# Substitutions in an antibody Fv against YgiN

The target is the quinol monooxygenase YgiN from Bacteroidota.

Target sequence: MNTPLYVFAKFHCQADKVKEMKALLQEFITETLANEEGCITYTYLQSTEDETLFTSLEIWQNSEVEAAHWEMEHMKRLLAKLPEVADGDAEITKYTRA

Starting Fv, numbered sequentially along each chain: VH: EVQLVESGAEVKKPGSSVKVSCMASGGTDISRTASWVRQAPGQGLEWMGGIILNVDLTNYAQKFQGRVTITADASTSTVYMELSSLRSEDTAVYYCARPPDKYISVYGSLNLRVWGQGTTVTVSS VL: QSALTQPASLSGSPGQSITISCSGSSSDVGRLRSVSWYQQHPGKAPKLIIYDDSKRPSGVSDRLSGSKSGTTASLTISGLQAEDEADYYCSSRTKSKGGVFGGGTKLTVL

Here is the predicted structure of the unmutated complex.
């Protein structure tokens, strides 16, 4: 059960909220890396062509630690802030190494 | 294939509350996000609110704010909608609906691929 | 009282193309975002036919297409068939970050 899971969450922010989104995403990065031992990589990337478009770049030790990520207190707190800055749904895709 | 199964029809008096349940079964290809949508007789669809099950994070349509409570039990993949202070205009079919497993939104995703059968709630004196 | 305006009814003949409009009609909706379309036959739950403005779920005919421009979205059904007779709803977000459905369009195939 040590099959690393690669996860990308793609989403947009509101056009006038790019700075606020970037600040919120930094909180997600800091809290996840500080509190989740099974997290190998956790960061967010911004599109060079559309400043409102973002993706996470996540690597988890296995699917079980990735599932536990969604039950963490920092996730509940930070997800509650997301409606202030996000625009639309996040689309999540998951991969294993080929 | 994933199915959403709602609780049975209810007849309620004005001023009371109703709690409708919706359980997912038959698969794992379902989002951790769910929405409630109602439809009064002869009328259109009306989004009531949504939830992210595992963090109990909710968002409600302004019209229902203060009267609707959406909760979930992630261990049984069941969501609940409770509507209080019922009036005759709350007579409607109440649907639960969920997007595919790759979509997450606290807004109540409007990519609602899987729908329950609907629960008829009748509010009458 | 929907913030999205659809014609209440439309009709067409078999084989024709028909377009159902969906327009933001209040300050609360603003520019349309992530428009979805639903088809509902009598006594049935709604069925998702278009999401993210123009994408079709698997199993939905390519006779159905969605488009969006500014504050107006359109659902086009080409090669109209008897089974297309149904109610159609658009949906989008509000400025208060909740969802909203249009008032619905009853499509009759004559």
């Amino acid at each position: 059960m040590n099959t690393p899971l690669y996860v990308f969450a793609k989403f947009h922010c509101q056009a006038d909220k790019v700075k606020e989104m970037k600040a919120l995403l930094q909180e997600f990065i800091t809290e996840t890396l500080a509190n989740e031992e099974g997290c190998i990589t956790y960061t967010y990337l911004q599109s060079t062509e559309d400043e409102t478009l973002f993706t996470s770049l996540e690597i988890w030790q296995n699917s079980e630690v990735e599932a536990a990520h969604w039950e963490m207190e920092h996730m509940k707190r930070l997800l509650a802030k997301l409606p202030e800055v996000a625009d639309g749904d996040a689309e999540i895709t998951k991969y294993t190494r080929a | 294939e994933v199915q959403l199964v709602e609780s049975g029809a209810e007849v309620k008096k004005p001023g009371s509350s109703v709690k409708v349940s919706c359980m997912a079964s038959g698969g794992t290809d379902i989002s951790r996000t769910a929405s409630w949508v109602r439809q009064a007789p002869g009328q259109g669809l009306e989004w009531m609110g949504g939830i992210i099950l595992n963090v109990d994070l909710t968002n409600y349509a302004q019209k229902f704010q203060g009267r609707v409570t959406i909760t979930a039990d992630a261990s049984t993949s069941t969501v609940y909608m409770e509507l209080s202070s019922l009036r005759s205009e709350d007579t409607a079919v109440y649907y639960c609906a969920r997007p595919p497993d790759k979509y997450i939104s606290v807004y109540g995703s409007l990519n609602l691929r899987v729908w329950g059968q609907g629960t008829t709630v009748t509010v009458s004196s | 009282q929907s913030a999205l305006t659809q014609p209440a009814s439309l009709s067409g003949s078999p084989g024709q193309s028909i377009t159902i409009s969906c327009s933001g009609s209040s300050s609360d909706v603003g520019r349309l975002r992530s428009v979805s379309w639903y088809q509902q036959h009598p006594g049935k739950a709604p069925k998702l036919i278009i999401y993210d403005d123009s994408k079709r779920p698997s199993g939905v005919s390519d006779r159905l297409s969605g488009s969006k421009s500014g504050t107006t979205a359109s659902l086009t059904i080409s090669g109209l068939q008897a089974e297309d007779e149904a109610d159609y709803y658009c949906s989008s977000r509000t400025k208060s970050k909740g969802g909203v459905f249009g008032g619905g369009t009853k499509l009759t195939v004559l």

Every structure and binding outcome here comes from prediction, and none has been measured.

## The heavy loops and the target strand

The first variant, heavy R32H + K102R + Y103I, is computed against the starting design and comes out about flat for binding. Histidine at heavy 32 still rests on target W70 and removes a like-charge pairing with target K94. Arginine at heavy 102 keeps the backbone hydrogen bond to target I92 but loses the salt bridge to target E91, while isoleucine at heavy 103 touches target D89 as well as E91. Gains and losses may cancel, and the starting design remains the running best.

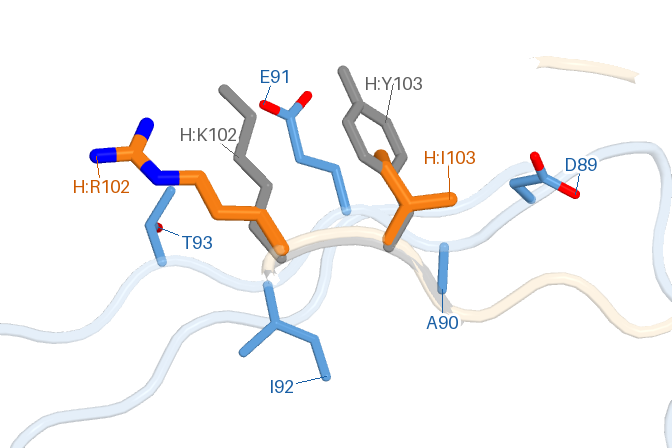
Heavy K102R + Y103I beside target D89, E91 and I92, with old side chains gray, new ones orange and target residues blue. Each close-up shows one of several predicted models, with close polar atoms joined by dashes; some don't hold up in repeat predictions, and the text doesn't count them.

Predicted affinity after heavy Y103G + light R33Y stands below that of the running best. Heavy Y103 lies against target E91, and light R33 forms a salt bridge with target D87. The variant cannot be placed reliably, so its contacts are unknown. Glycine may loosen the loop, and tyrosine cannot replace arginine's charge.

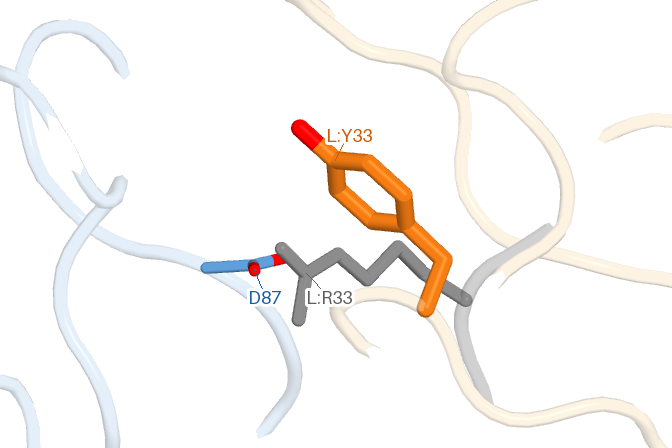
Light R33Y near target D87, overlaid on the earlier design's pose.

Consider heavy N54I + V106G + S109H, which is predicted to worsen binding greatly. In the running best, heavy N54 grazes target W70 and E71, heavy V106 rests on target P83, and heavy S109 hydrogen-bonds to target D89. No dependable arrangement emerges for the variant. Losing valine's nonpolar surface could matter, as could putting a ring in place of a compact hydrogen-bonding group.

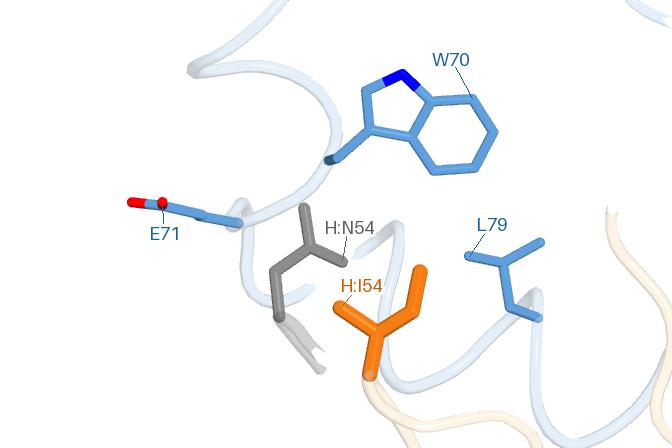
Heavy N54I with target W70, E71 and L79.

## Heavy CDR2 and CDR3 between helix and strand

Next is heavy V55E + Y103N + S105Q; relative to the running best, predicted binding deteriorates sharply. The original residues meet target K76, E91 and D89, respectively, the serine through a hydrogen bond. Glutamate near a lysine might look attractive, but the model is too uncertain to show a salt bridge. Lysine also has a long hydrocarbon stem, which valine may suit better.

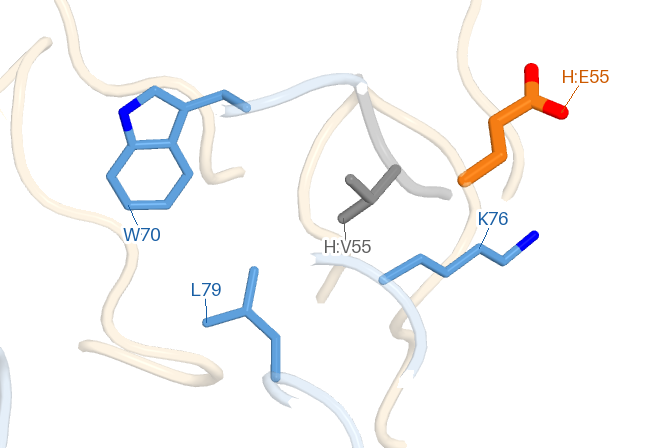
Heavy V55E superimposed on the earlier pose, near target W70, K76 and L79.

Computed against the running best, heavy V55Q + I104V + S105K is strongly negative for binding. Heavy I104 sits against target W70 and I92, with its backbone hydrogen-bonded to that of target A90. Valine offers less reach there, and lysine may be too long to replace the bond from heavy S105 to target D89, despite its complementary charge. With no settled pose and heavy V55 also changed, these remain inferences.

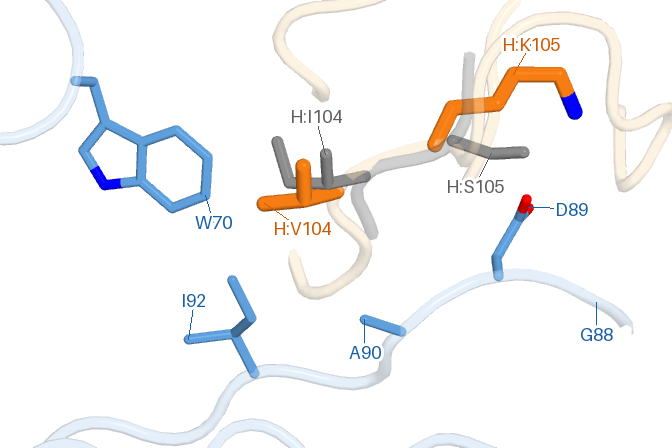
Heavy I104V + S105K among target W70, D89, A90 and I92.

Modelled affinity after heavy V55D + I104V falls below that of the running best. The variant's position on the target is unresolved. Aspartate puts a charge where valine lies against target K76, and the shorter residue at heavy 104 may cover target W70 and I92 less well. Either substitution could account for the loss.

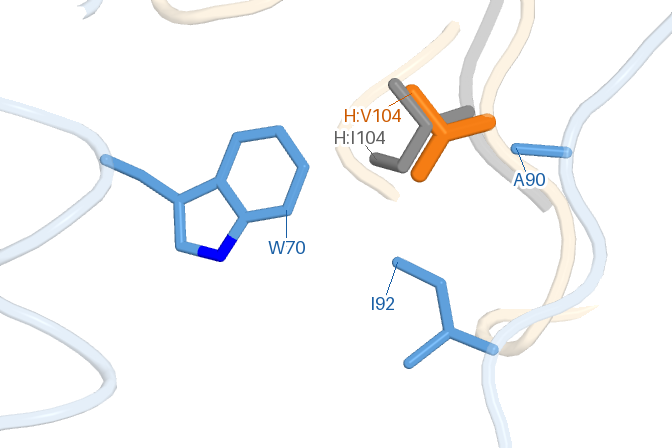
Heavy I104V beside target W70, A90 and I92.

## Around target P83 and the following loop

Consider heavy Y103L + V106A + light S34H, which is expected to weaken binding. The heavy substitutions shrink the side chains that meet target E91 and P83, while light S34 has no consistent contact to lose. Reduced packing is a plausible cause, although the prediction gives no trustworthy view of the new interface.

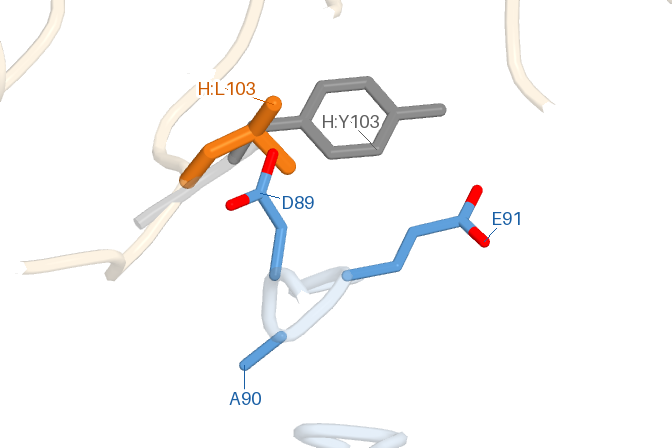
Heavy Y103L alongside target D89, A90 and E91.

Next is heavy N54G + Y103H + Y107F; relative to the running best, predicted binding improves. Histidine at heavy 103 keeps the contact with target E91. Phenylalanine at heavy 107 still lies on target P83, A86 and G88, though the hydrogen bond to the A86 backbone is gone.

Heavy G54, like the asparagine, only brushes the target. Its neighbour heavy V55, however, gains a backbone hydrogen bond with target W70 and contacts with target E71 and M75. Glycine's flexibility may let the loop settle closer, but no substitution is isolated here. All three carry forward into the running best.

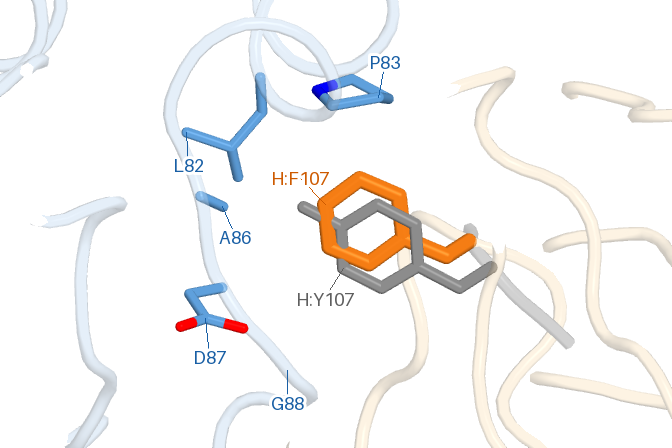
Heavy Y107F with target P83, A86 and G88.

Computed against this new running best, heavy G54H + F107M is strongly negative for binding. The variant has no convincing placement. Histidine may crowd the approach to target W70 and E71 that glycine allows, and flexible methionine may replace the flat ring poorly over target P83, A86 and G88.

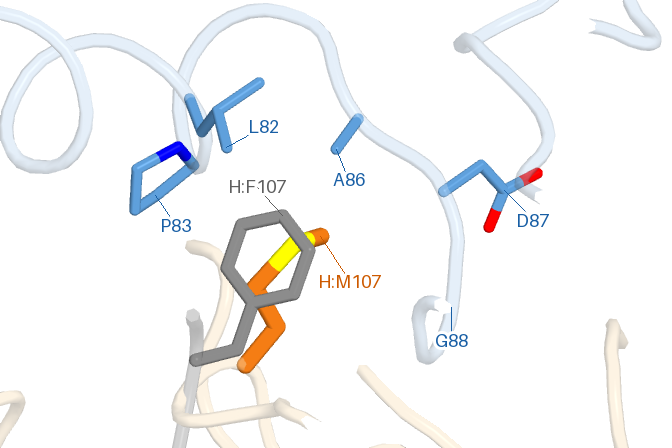
Heavy F107M near target P83, A86 and G88.

## Target W70 and its surroundings

Predicted affinity after heavy R32F + S105R + V106T stands far below that of the running best. There, heavy R32 touches target W70 and forms a salt bridge with target E66, heavy S105 bonds to target D89, and heavy V106 meets target P83. The new contacts cannot be read with confidence. A bulky arginine at heavy 105 or a polar hydroxyl at heavy 106 may be responsible, so the result says little about phenylalanine at heavy 32.

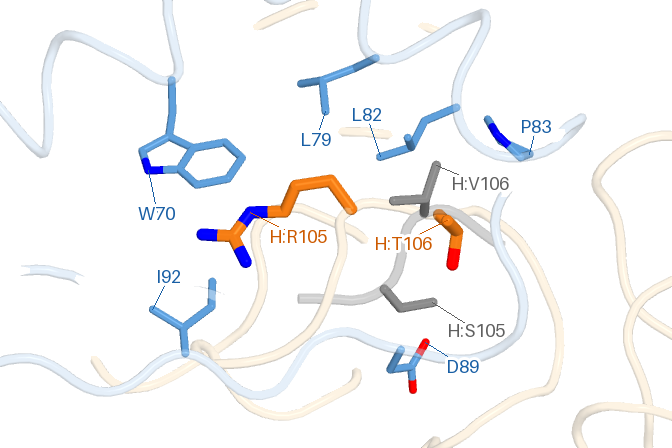
Heavy V106T + S105R with target W70, L82, P83 and D89.

Consider heavy R32Y + I104F + light R33H, which is predicted to strengthen binding. Heavy F104 keeps the contact with target W70 and the backbone bond to target A90, and trades target I92 for packing against L79, L82 and A90. Heavy Y32 now covers target I92 along with W70, giving up both the salt bridge to target E66 and the like charge near target K94. Light H33 exchanges the salt bridge with target D87 for contact with target Q14.

Elsewhere, heavy I30, I52 and L57 gain contacts with target K94, L79 and K76, respectively. Fuller coverage of this nonpolar surface plausibly outweighs the lost charge pairs. The variant becomes the running best.

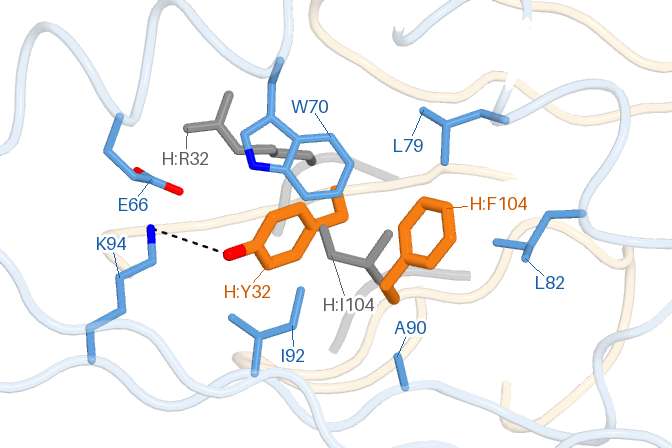
Heavy I104F + R32Y among target W70, L79, L82, I92 and K94.

Next is heavy S105Q + L110D; relative to the running best, modelled binding deteriorates severely. Heavy S105 hydrogen-bonds to target D89, whereas heavy L110 makes no lasting target contact. No reliable complex is predicted. Glutamine may be too long for the serine's place, and aspartate could disturb the loop's own packing.

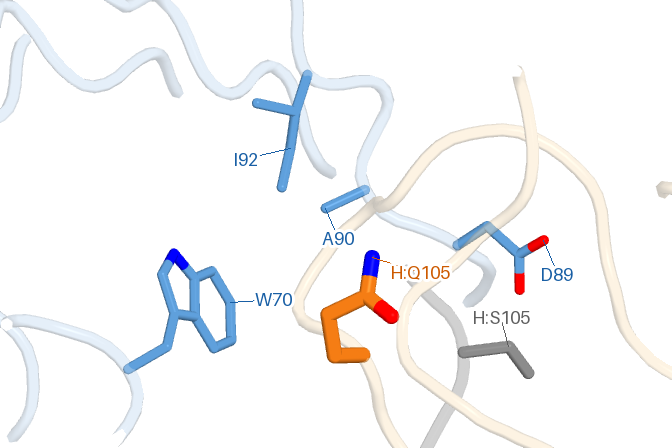
Heavy S105Q laid over the earlier pose, with target W70, D89, A90 and I92.

Computed against the running best, heavy F104Q + light K97R is strongly negative for binding. Glutamine puts a polar amide where the ring meets target W70, L79 and L82. Arginine preserves the charge of light K97, which touches target P83 and pairs with target E84. Losing the ring therefore seems the likelier cause, though the variant's contacts are uncertain.

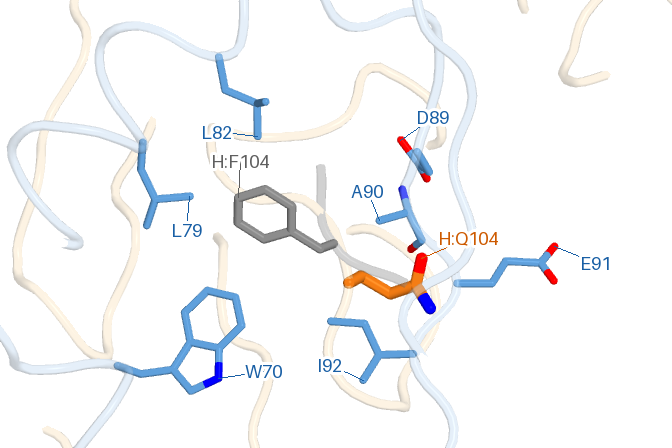
Heavy F104Q overlaid on the earlier pose, among target W70, L79, L82 and A90.

Expected affinity after heavy L57W + H103N + F104Y lies far below that of the running best. Heavy L57 fits against target K76, L79 and A80, where tryptophan may be too large. Heavy H103 bonds to target D89 and touches E91, which asparagine may not reproduce. Tyrosine at heavy 104 could bury a hydroxyl among nonpolar groups. The model settles on no clear geometry that would distinguish these explanations.

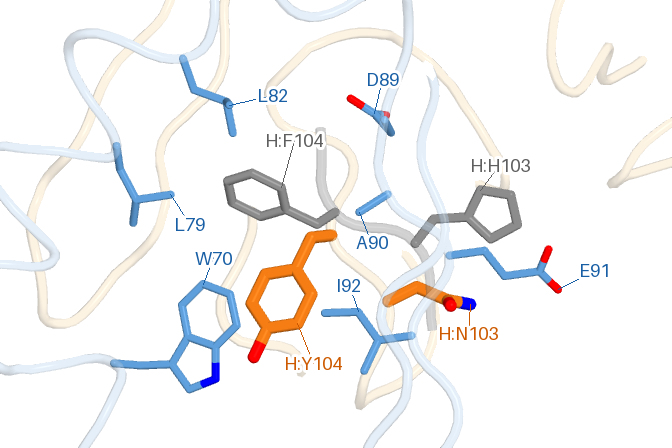
Heavy F104Y + H103N with target W70, L79, L82, D89 and E91.

## The light loops and the acidic stretch around target D89

Consider heavy H103Y + light R31L, which is predicted to improve binding. The restored tyrosine keeps the contact with target E91 but loses histidine's hydrogen bond to target D89. Next door, heavy K102 regains its packing and salt bridge with target E91, while heavy I30 loses touch with target K94. The salt bridge may contribute to the gain. Neither residue at light 31 has a steady target contact, so contacts do not explain any part it plays. Both substitutions join the running best.

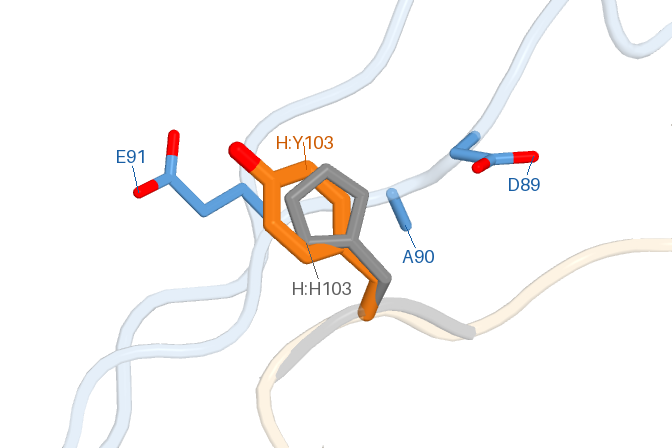
Heavy H103Y beside target D89, A90 and E91.

Next is heavy G54Y + S105D + light R93Y; relative to the running best, predicted binding deteriorates steeply. Tyrosine adds bulk where heavy G54 skims target W70 and E71, and aspartate would face the like charge of target D89. Light R93 donates hydrogen bonds to the backbone of target P83 and A86, an arrangement tyrosine is unlikely to match. Any of these could explain why the variant finds no well-defined placement.

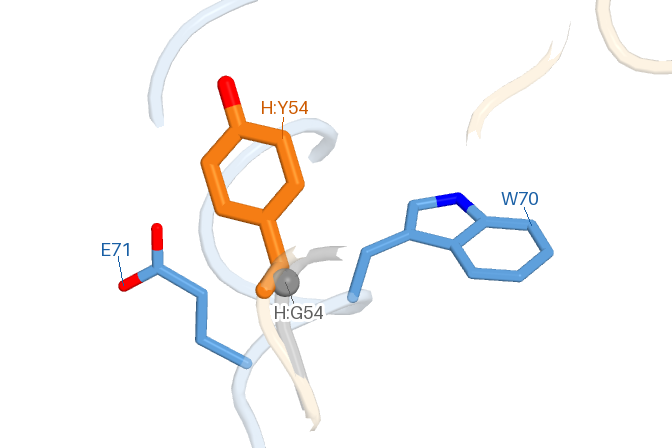
Heavy G54Y superimposed on the earlier pose, near target W70 and E71.

## The whole interface

The overall best carries heavy R32Y + N54G + I104F + Y107F and light R31L + R33H, with heavy 103 back at its original tyrosine. Its predicted binding is far better than that of the start, and its interface is modelled with moderate confidence.

Final sequence: VH: EVQLVESGAEVKKPGSSVKVSCMASGGTDISYTASWVRQAPGQGLEWMGGIILGVDLTNYAQKFQGRVTITADASTSTVYMELSSLRSEDTAVYYCARPPDKYFSVFGSLNLRVWGQGTTVTVSS VL: QSALTQPASLSGSPGQSITISCSGSSSDVGLLHSVSWYQQHPGKAPKLIIYDDSKRPSGVSDRLSGSKSGTTASLTISGLQAEDEADYYCSSRTKSKGGVFGGGTKLTVL

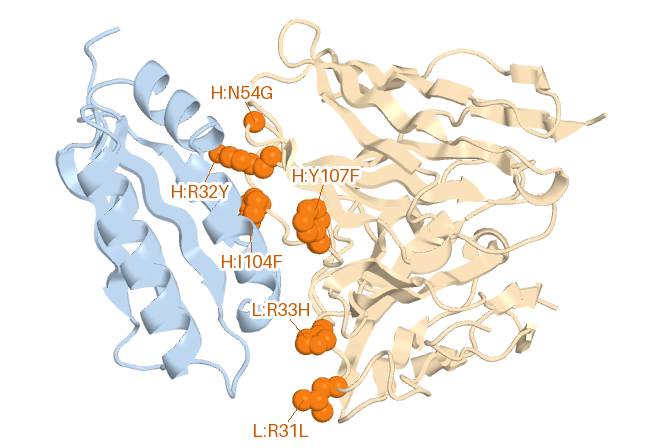
The final complex, with the target pale blue, the binder pale orange and side chains that differ from the start as orange spheres.

Because the substitutions come in groups, preferences at single positions are inferences. The predictions favor nonpolar coverage of target W70, L79, L82 and I92. Phenylalanine suits heavy 104, where valine, glutamine and tyrosine appear only in losing variants. Tyrosine suits heavy 32, which in the final model also hydrogen-bonds to target K94. Around them, heavy I52, V55, L57 and V106 supply medium-sized aliphatic side chains, with glycine favored at heavy 54.

Along the target strand, the favored design uses backbone hydrogen bonds from heavy K102 and F104, while heavy K102 and Y103 meet target E91. Small neutral polar residues serve the acidic loop: heavy S105 and N111 bond to target D89, and light S34 to target D87. Light R93 holds the backbone of target P83 and A86, and light K97 lies against target P83 and E84.

The predictions argue against bulk at heavy 54, polar or acidic residues at heavy 55, and smaller or more polar residues at heavy 106. Most consistently, they favor keeping serine at heavy 105, since every variant that replaces it, whether with a neutral, positive or negative side chain, fares far worse.